A nanobody against thymidylate synthase

The starting design is a nanobody that sets all three of its CDR loops against a helix end and the adjoining loop of thymidylate synthase from Lactobacillaceae. All structures and changes in binding described here come from computation, not from experiment.

Target sequence: MSIKRPQNFLKISSRDDFRQWLAKNYNQASECWIIVKRGVPKGNNHFWYIDAVEEAMCFGWIDSTYKVITPGQPAAQRFVPRKPGSIWSELNKARCIRMEDLGRMTEAGRAKLPNMDPALFKIDKRIKRALKRRPGAWEFFCNCPPLYQRVRVDTIQIKSNQPKLFRSRMTKFANACRDHKLIGQWNDGGRLSNIYK

Starting nanobody: EVQLVESGGGVVQPGGSLRLSCAASGSISSIGYMAWYRQAPGKQRELVALINIEDYILSADSVKGRFTISRVNAKDTVYLQMNSLRPEDTALYYCYMRPPGGWGGGGYWGQGTLVTVSS

In silico complex, binder last:
């Protein structure tokens, strides 16, 4: 007999259905599993992974494991309550601002937020130095959208205690700035365009 | 200097209808959502309904099926159609418009329009 099995495999196909389940269950359930469309959102004809992430954070929930639960069926995305004291990415902070600006955020989600003061974000001096050593890179960086700056720097800084990975990400990013190129996903297909403007 | 101006409040009998409207008197550069709140005497202000720039609508359970929020595209105008009014709907109704402002950004409040439902 299995000692563990997935709980709350939801048969839903829209963000509004997921929101309704969350509203009833966010403080009683320990997990759920849903089928979502992966990738950068285009239009509103699908239940996108990012739609689910947005609704989940409105209730203090977060995505976790993505895997096949039933052989022969599509992989499912797991969602769970966010643990107290968990680390917040700059991208997820921006998503919460968007949910607040759109009136979708709830008190349950607000209760799980970290200190959201934008002034707490700081750029590691090693990253600044790498940009300034490359012709034109610092100037390009300073003219990038503020959210892009935050999200890219955040993906480097979260590896501060892994020096090889930190340097690798920093070098790739600084070289992209020298080459006047944006790299990586940072704005959820444009949804976050007005954050920090 | 933006001011929100509500209209359409009044006294009606139970089962009656009212339509509230709200418009900005100045220019608001962008709006994330527009909403109606209400406050009955001795109670906390509560959300009645909101509509956001993506046309997502949220309504309080107590008004679902009776109240309909709508907006005029490209204008800073929001409406609340109130049908099947009940005495417990008696309150001062406030228009609220929230620009995207990030952390701690505020919105604009109207002065309120009174709705009284009584026999």

Residues are numbered sequentially along each chain, not by an antibody scheme. In CDR1, Tyr33 rests on target Leu102 and Gly103. In CDR2, Leu50 and Asn52 meet the same stretch, while Glu54 and Tyr56 reach nearby target arginines. In CDR3, Pro100 and Gly101 meet target Asp101, and Trp103 lies against target Ile97, Met116, Pro118 and Tyr196. This design is the first reference, the running best on which each trial is built.

The first trial is Tyr33→Ile + Arg98→Ser. The tyrosine covers target Leu102 and Gly103, while binder Arg98 grazes target Glu100 and Asp101. The variant scores far below the reference and has no reliable pose. Loss of the aromatic ring may be responsible, but the two swaps cannot be separated.

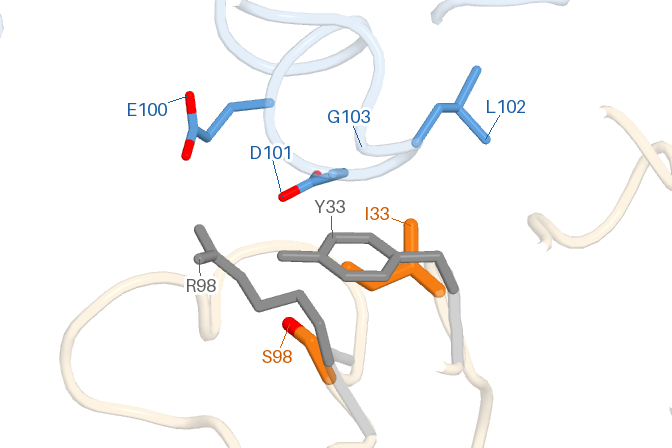
Tyr33→Ile + Arg98→Ser overlaid on the reference pose, with old side chains gray, new ones orange, and target Glu100 to Gly103 blue. These views use one predicted model apiece and draw its polar contacts as dashes; the text counts only contacts that most of the models share.

Glu54→Asp shortens the side chain that forms a salt bridge with target Arg98. The modelled interaction gets much weaker, and the nanobody cannot be placed with confidence. Since the charge is unchanged, the bridge probably needs the longer reach of glutamate.

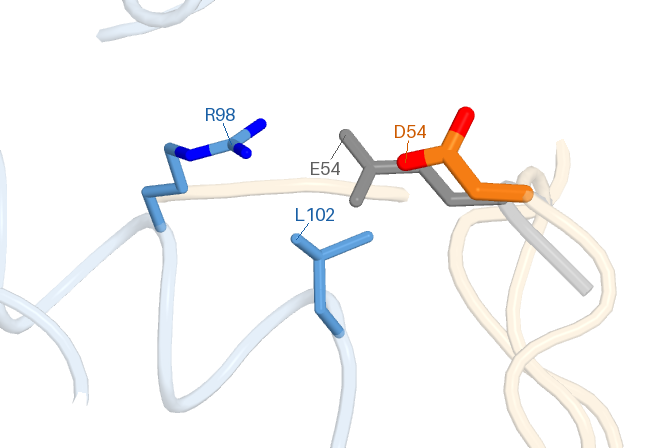
Glu54→Asp overlaid on the reference pose, beside target Arg98 and Leu102.

Tyr56→Phe + Pro100→Arg alters two loops. The tyrosine hydrogen-bonds to target Arg19 and leans on Arg104, and the proline rests on target Asp101. This pair scores above the reference and replaces it. Phe56 lies against both arginines, while Arg100 only brushes target Asp101 and Asn194. Binder Glu54 gains a salt bridge to target Arg104, and binder Arg98 settles against target Glu100 and Asp101. These neighbouring contacts may explain the gain, which cannot be assigned to either swap.

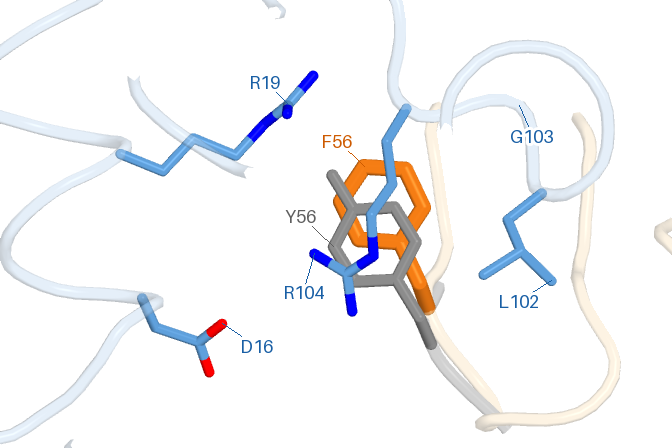
Tyr56→Phe among target Asp16, Arg19 and Leu102 to Arg104.

Gly102→Ser adds a small side chain where the binder skims target Asp101. The result is about level with the reference, which is retained. Serine makes only glancing contact with target Ile97 and Asp101, so it seems to fit without contributing.

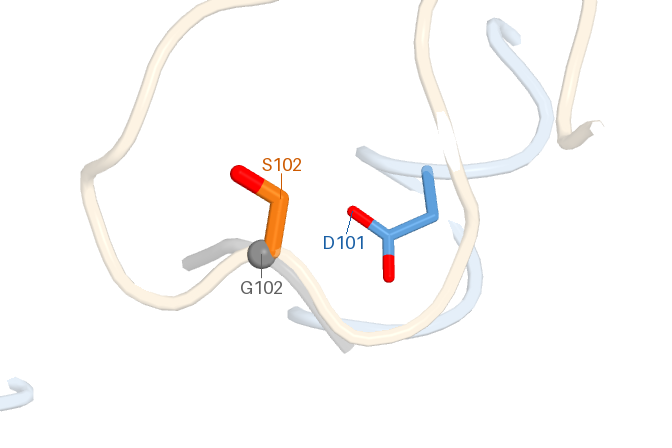
Gly102→Ser beside target Asp101.

Gly101→Phe replaces a residue whose backbone hydrogen-bonds to target Asp101. It scores far below the reference, with no dependable pose. This close approach may leave no room for a ring, or may require a backbone shape that suits glycine.

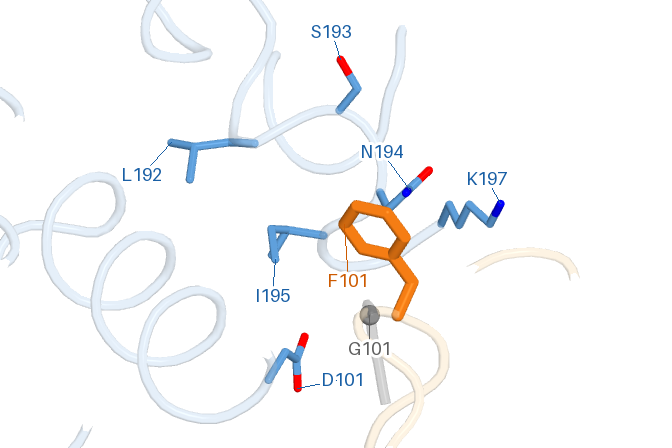
Gly101→Phe overlaid on the reference pose, near target Asp101, Leu192 to Ile195, and Lys197.

Phe56→Tyr + Gly102→Asn restores the hydroxyl on the ring against target Arg19 and Arg104, and enlarges the glycine that skims target Asp101. The modelled interaction weakens sharply, and no clear pose emerges. Either swap could be responsible, since room for serine at binder position 102 need not mean room for asparagine.

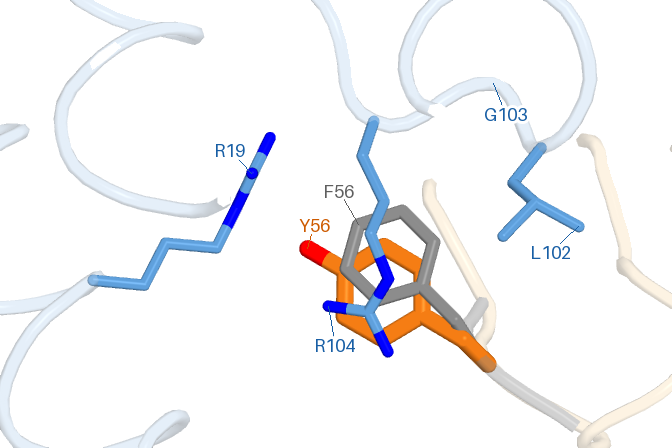
Phe56→Tyr overlaid on the reference pose, with target Arg19 and Leu102 to Arg104.

Arg98→Lys changes the binder arginine that lies against target Glu100 and Asp101 and pairs with the latter's charge. The modelled interaction gets stronger, and this design becomes the reference. Lysine keeps the salt bridge without the packing, and binder Trp103 gains contact with target Asp117. A slimmer cation may supply the charge while letting CDR3 settle more easily.

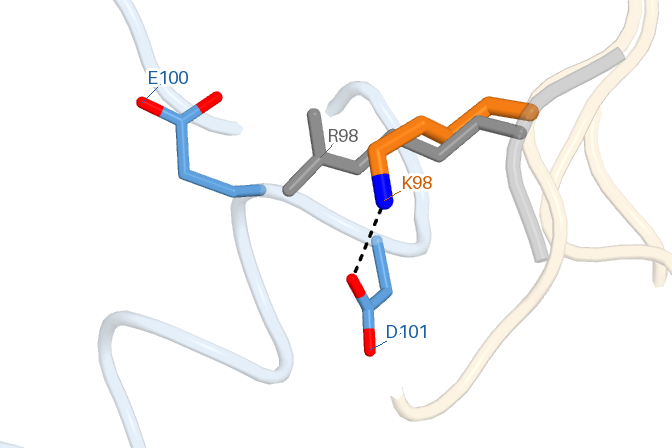
Binder Arg98→Lys beside target Glu100 and Asp101.

Asn52→Asp puts an acid in place of an amide that touches target Leu102 and hydrogen-bonds to its backbone. The variant falls far below the reference. Asp52 still touches the leucine and gains a salt bridge to target Arg104, but the hydrogen bond disappears, as does the contact of binder Trp103 with target Asp117. The amide probably serves as a donor, a role that charged aspartate cannot fill.

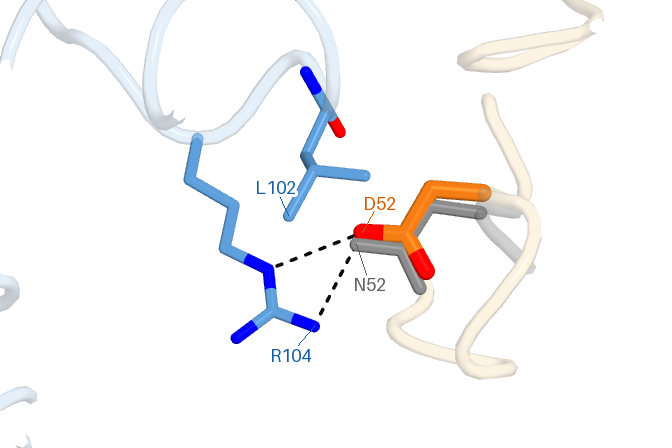
Asn52→Asp with target Leu102 and Arg104.

Trp103→Met removes a broad ring from target Ile97, Met116, Asp117 and Pro118. The modelled interaction is essentially unchanged, and the reference stays. Methionine merely grazes target Lys197, while binder Gly102 gains a backbone hydrogen bond to target Asp101. Either that bond compensates, or the tryptophan contributes less than its footprint suggests.

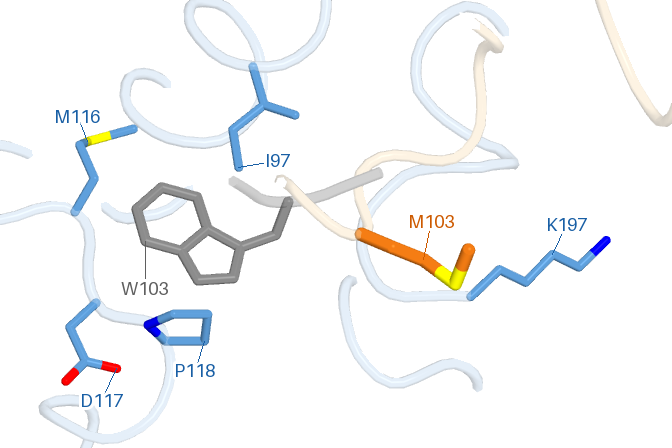
Trp103→Met with target Ile97, Met116 to Pro118, and Lys197.

Gly32→Tyr introduces a ring where CDR1 lightly meets target Asp101 and Leu102. It scores far below the reference and yields no trustworthy pose. The added bulk plausibly crowds the segment that the neighbouring binder residues grip.

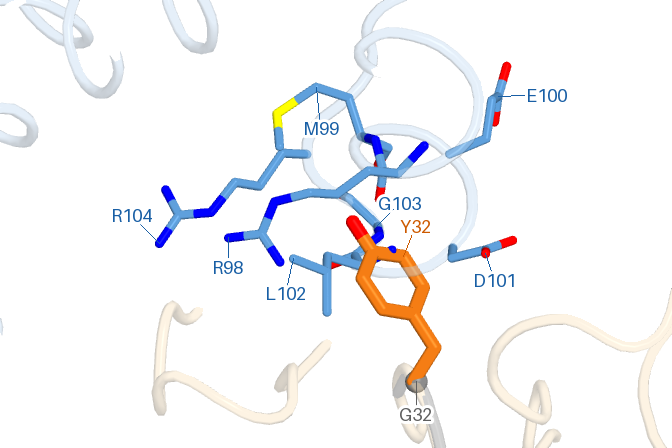
Gly32→Tyr overlaid on the reference pose, against target Arg98 to Arg104.

Leu50→Lys + Leu58→Asp places charges near target Gly103, which the first leucine rests on and the second just reaches. The modelled interaction gets weaker. Lys50 hydrogen-bonds to that glycine's backbone, but Asp58 finds no lasting partner. Although other contacts form, binder Glu54 loses its bridge to target Arg104, and binder Tyr33 and Phe56 leave target Asp101 and Arg19, respectively. Partly burying either charge may cost more than the new bond returns.

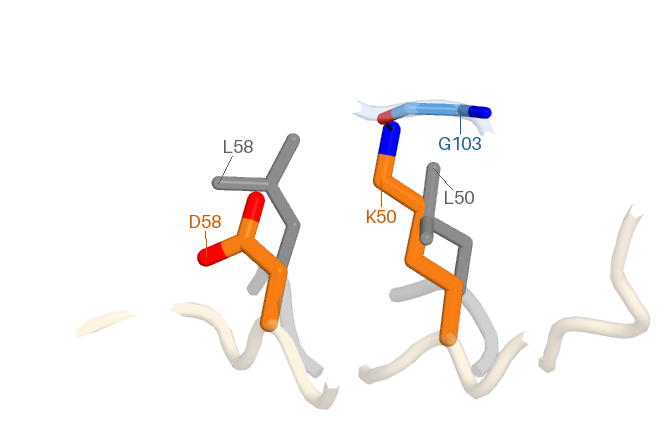
Leu50→Lys + Leu58→Asp around target Gly103.

Glu54→Leu removes the acid that bridges target Arg98 and Arg104. The design scores far below the reference. It adopts a different pose, with Leu54 against target Glu139 and Phe140, suggesting that the glutamate helps locate the nanobody on its site.

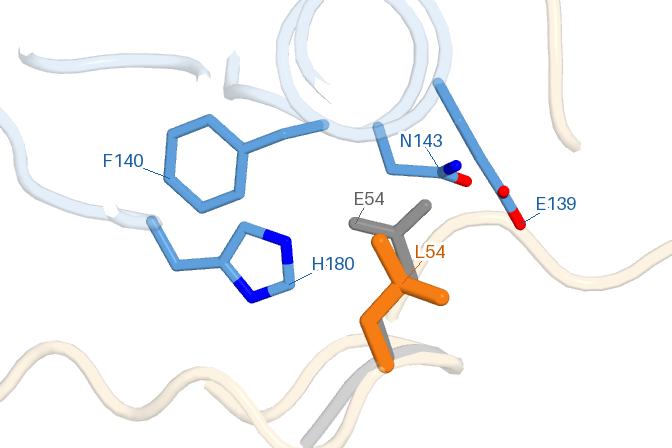
Glu54→Leu with the old binder overlaid on the new pose, near target Glu139, Phe140, Asn143 and His180.

Phe56→Gln exchanges the ring against target Arg19 and Arg104 for a flexible amide. It scores above the reference and is carried forward. Gln56 lies along target Arg104 and hydrogen-bonds to it. The pose shifts, bringing binder Leu58 onto both arginines and binder Glu54 onto target Leu102. These gains apparently outweigh the loss of the Glu54 bridge to target Arg104, and of the Lys98 bridge and Tyr33 contact with target Asp101.

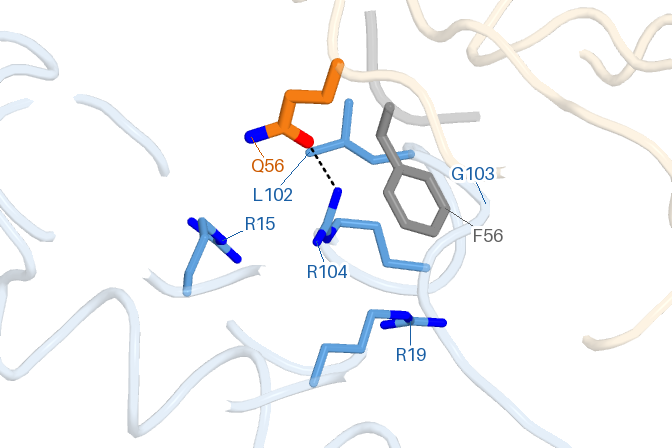
Phe56→Gln among target Arg15, Arg19 and Leu102 to Arg104.

Leu50→Phe enlarges the residue resting on target Gly103. A weaker modelled interaction results. The ring covers target Leu102 as well as Gly103, and binder Ile53 also reaches that leucine, but binder Leu58 loses target Arg104. The extra bulk may disturb the fit of CDR2.

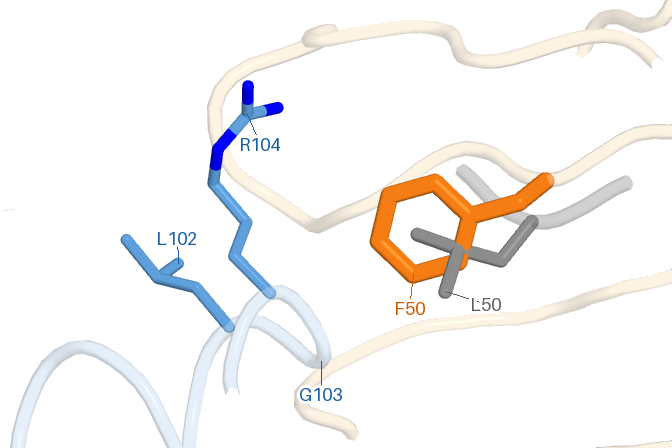
Leu50→Phe beside target Leu102, Gly103 and Arg104.

Tyr33→Leu replaces the ring over target Leu102 and Gly103 with a shorter, branched chain. This scores far below the reference. Leucine only skims target Glu100 to Gly103, and binder Gly104 loses a backbone hydrogen bond to target Glu100. The ring's reach and flat face seem to matter, consistent with the earlier trial containing isoleucine here.

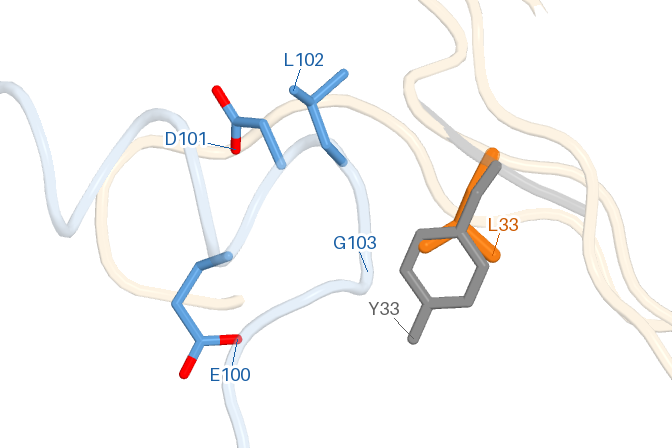
Tyr33→Leu against target Glu100 to Gly103.

Glu54→Phe + Gly102→Arg changes the acid that pairs with target Arg98 and touches Leu102, along with a glycine now grazing target Glu100. The modelled interaction becomes far weaker. Phe54 keeps only the leucine contact, and Arg102 brushes target Ile97 and Asp101. Binder Leu58 also leaves target Arg104, and binder Gly104 loses its bond to target Glu100. The missing salt bridge is a likely cause, given the other Glu54 swaps, although the new arginine may contribute.

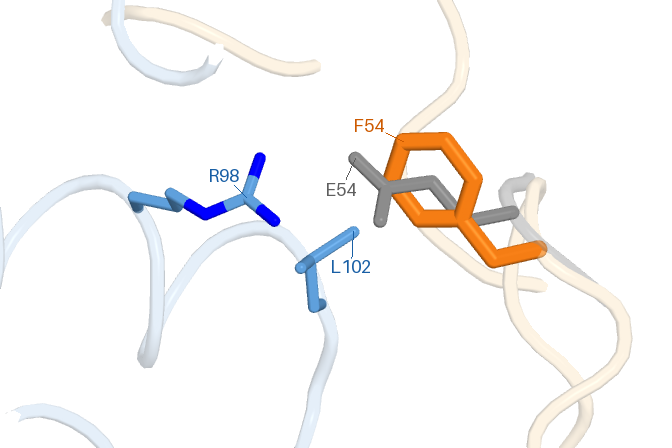
Glu54→Phe beside target Arg98 and Leu102.

The best design overall carries Tyr56→Gln + Arg98→Lys + Pro100→Arg. It scores far above the starting nanobody, and its interface is predicted with confidence.

Final nanobody: EVQLVESGGGVVQPGGSLRLSCAASGSISSIGYMAWYRQAPGKQRELVALINIEDQILSADSVKGRFTISRVNAKDTVYLQMNSLRPEDTALYYCYMKPRGGWGGGGYWGQGTLVTVSS

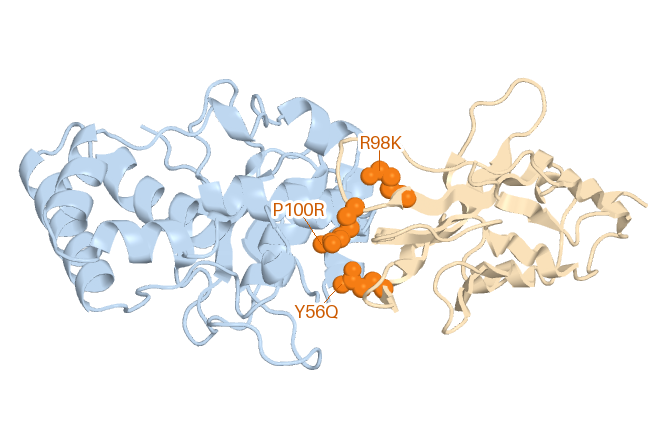
The final complex, with the target pale blue, the binder pale orange, and side chains that differ from the start as orange spheres.

The predictions favor a binder that fits closely around target Glu100 to Arg104 and engages the flanking arginines. On the binder, this means an aromatic ring at 33, an amide at 52 for the backbone of target Leu102, and glutamate at 54 to reach target Arg98. Glutamine is preferred at binder position 56, bonding to target Arg104, with leucines at binder positions 50 and 58 supplying packing. In CDR3, lysine is favored over arginine at 98, and Gly101 and Gly104 provide backbone hydrogen bonds. Binder Arg100 lies against target Asp101 and Asn194, though its own contribution is untested, and the binder tolerates serine at 102 or methionine at 103.

The predictions disfavor bulky rings at binder positions 32, 50 and 101, a smaller aliphatic chain at 33, an acid at 52, a shortened or uncharged residue at 54, and charges introduced together at 50 and 58. On this surface, an added contact does not by itself mean stronger predicted binding.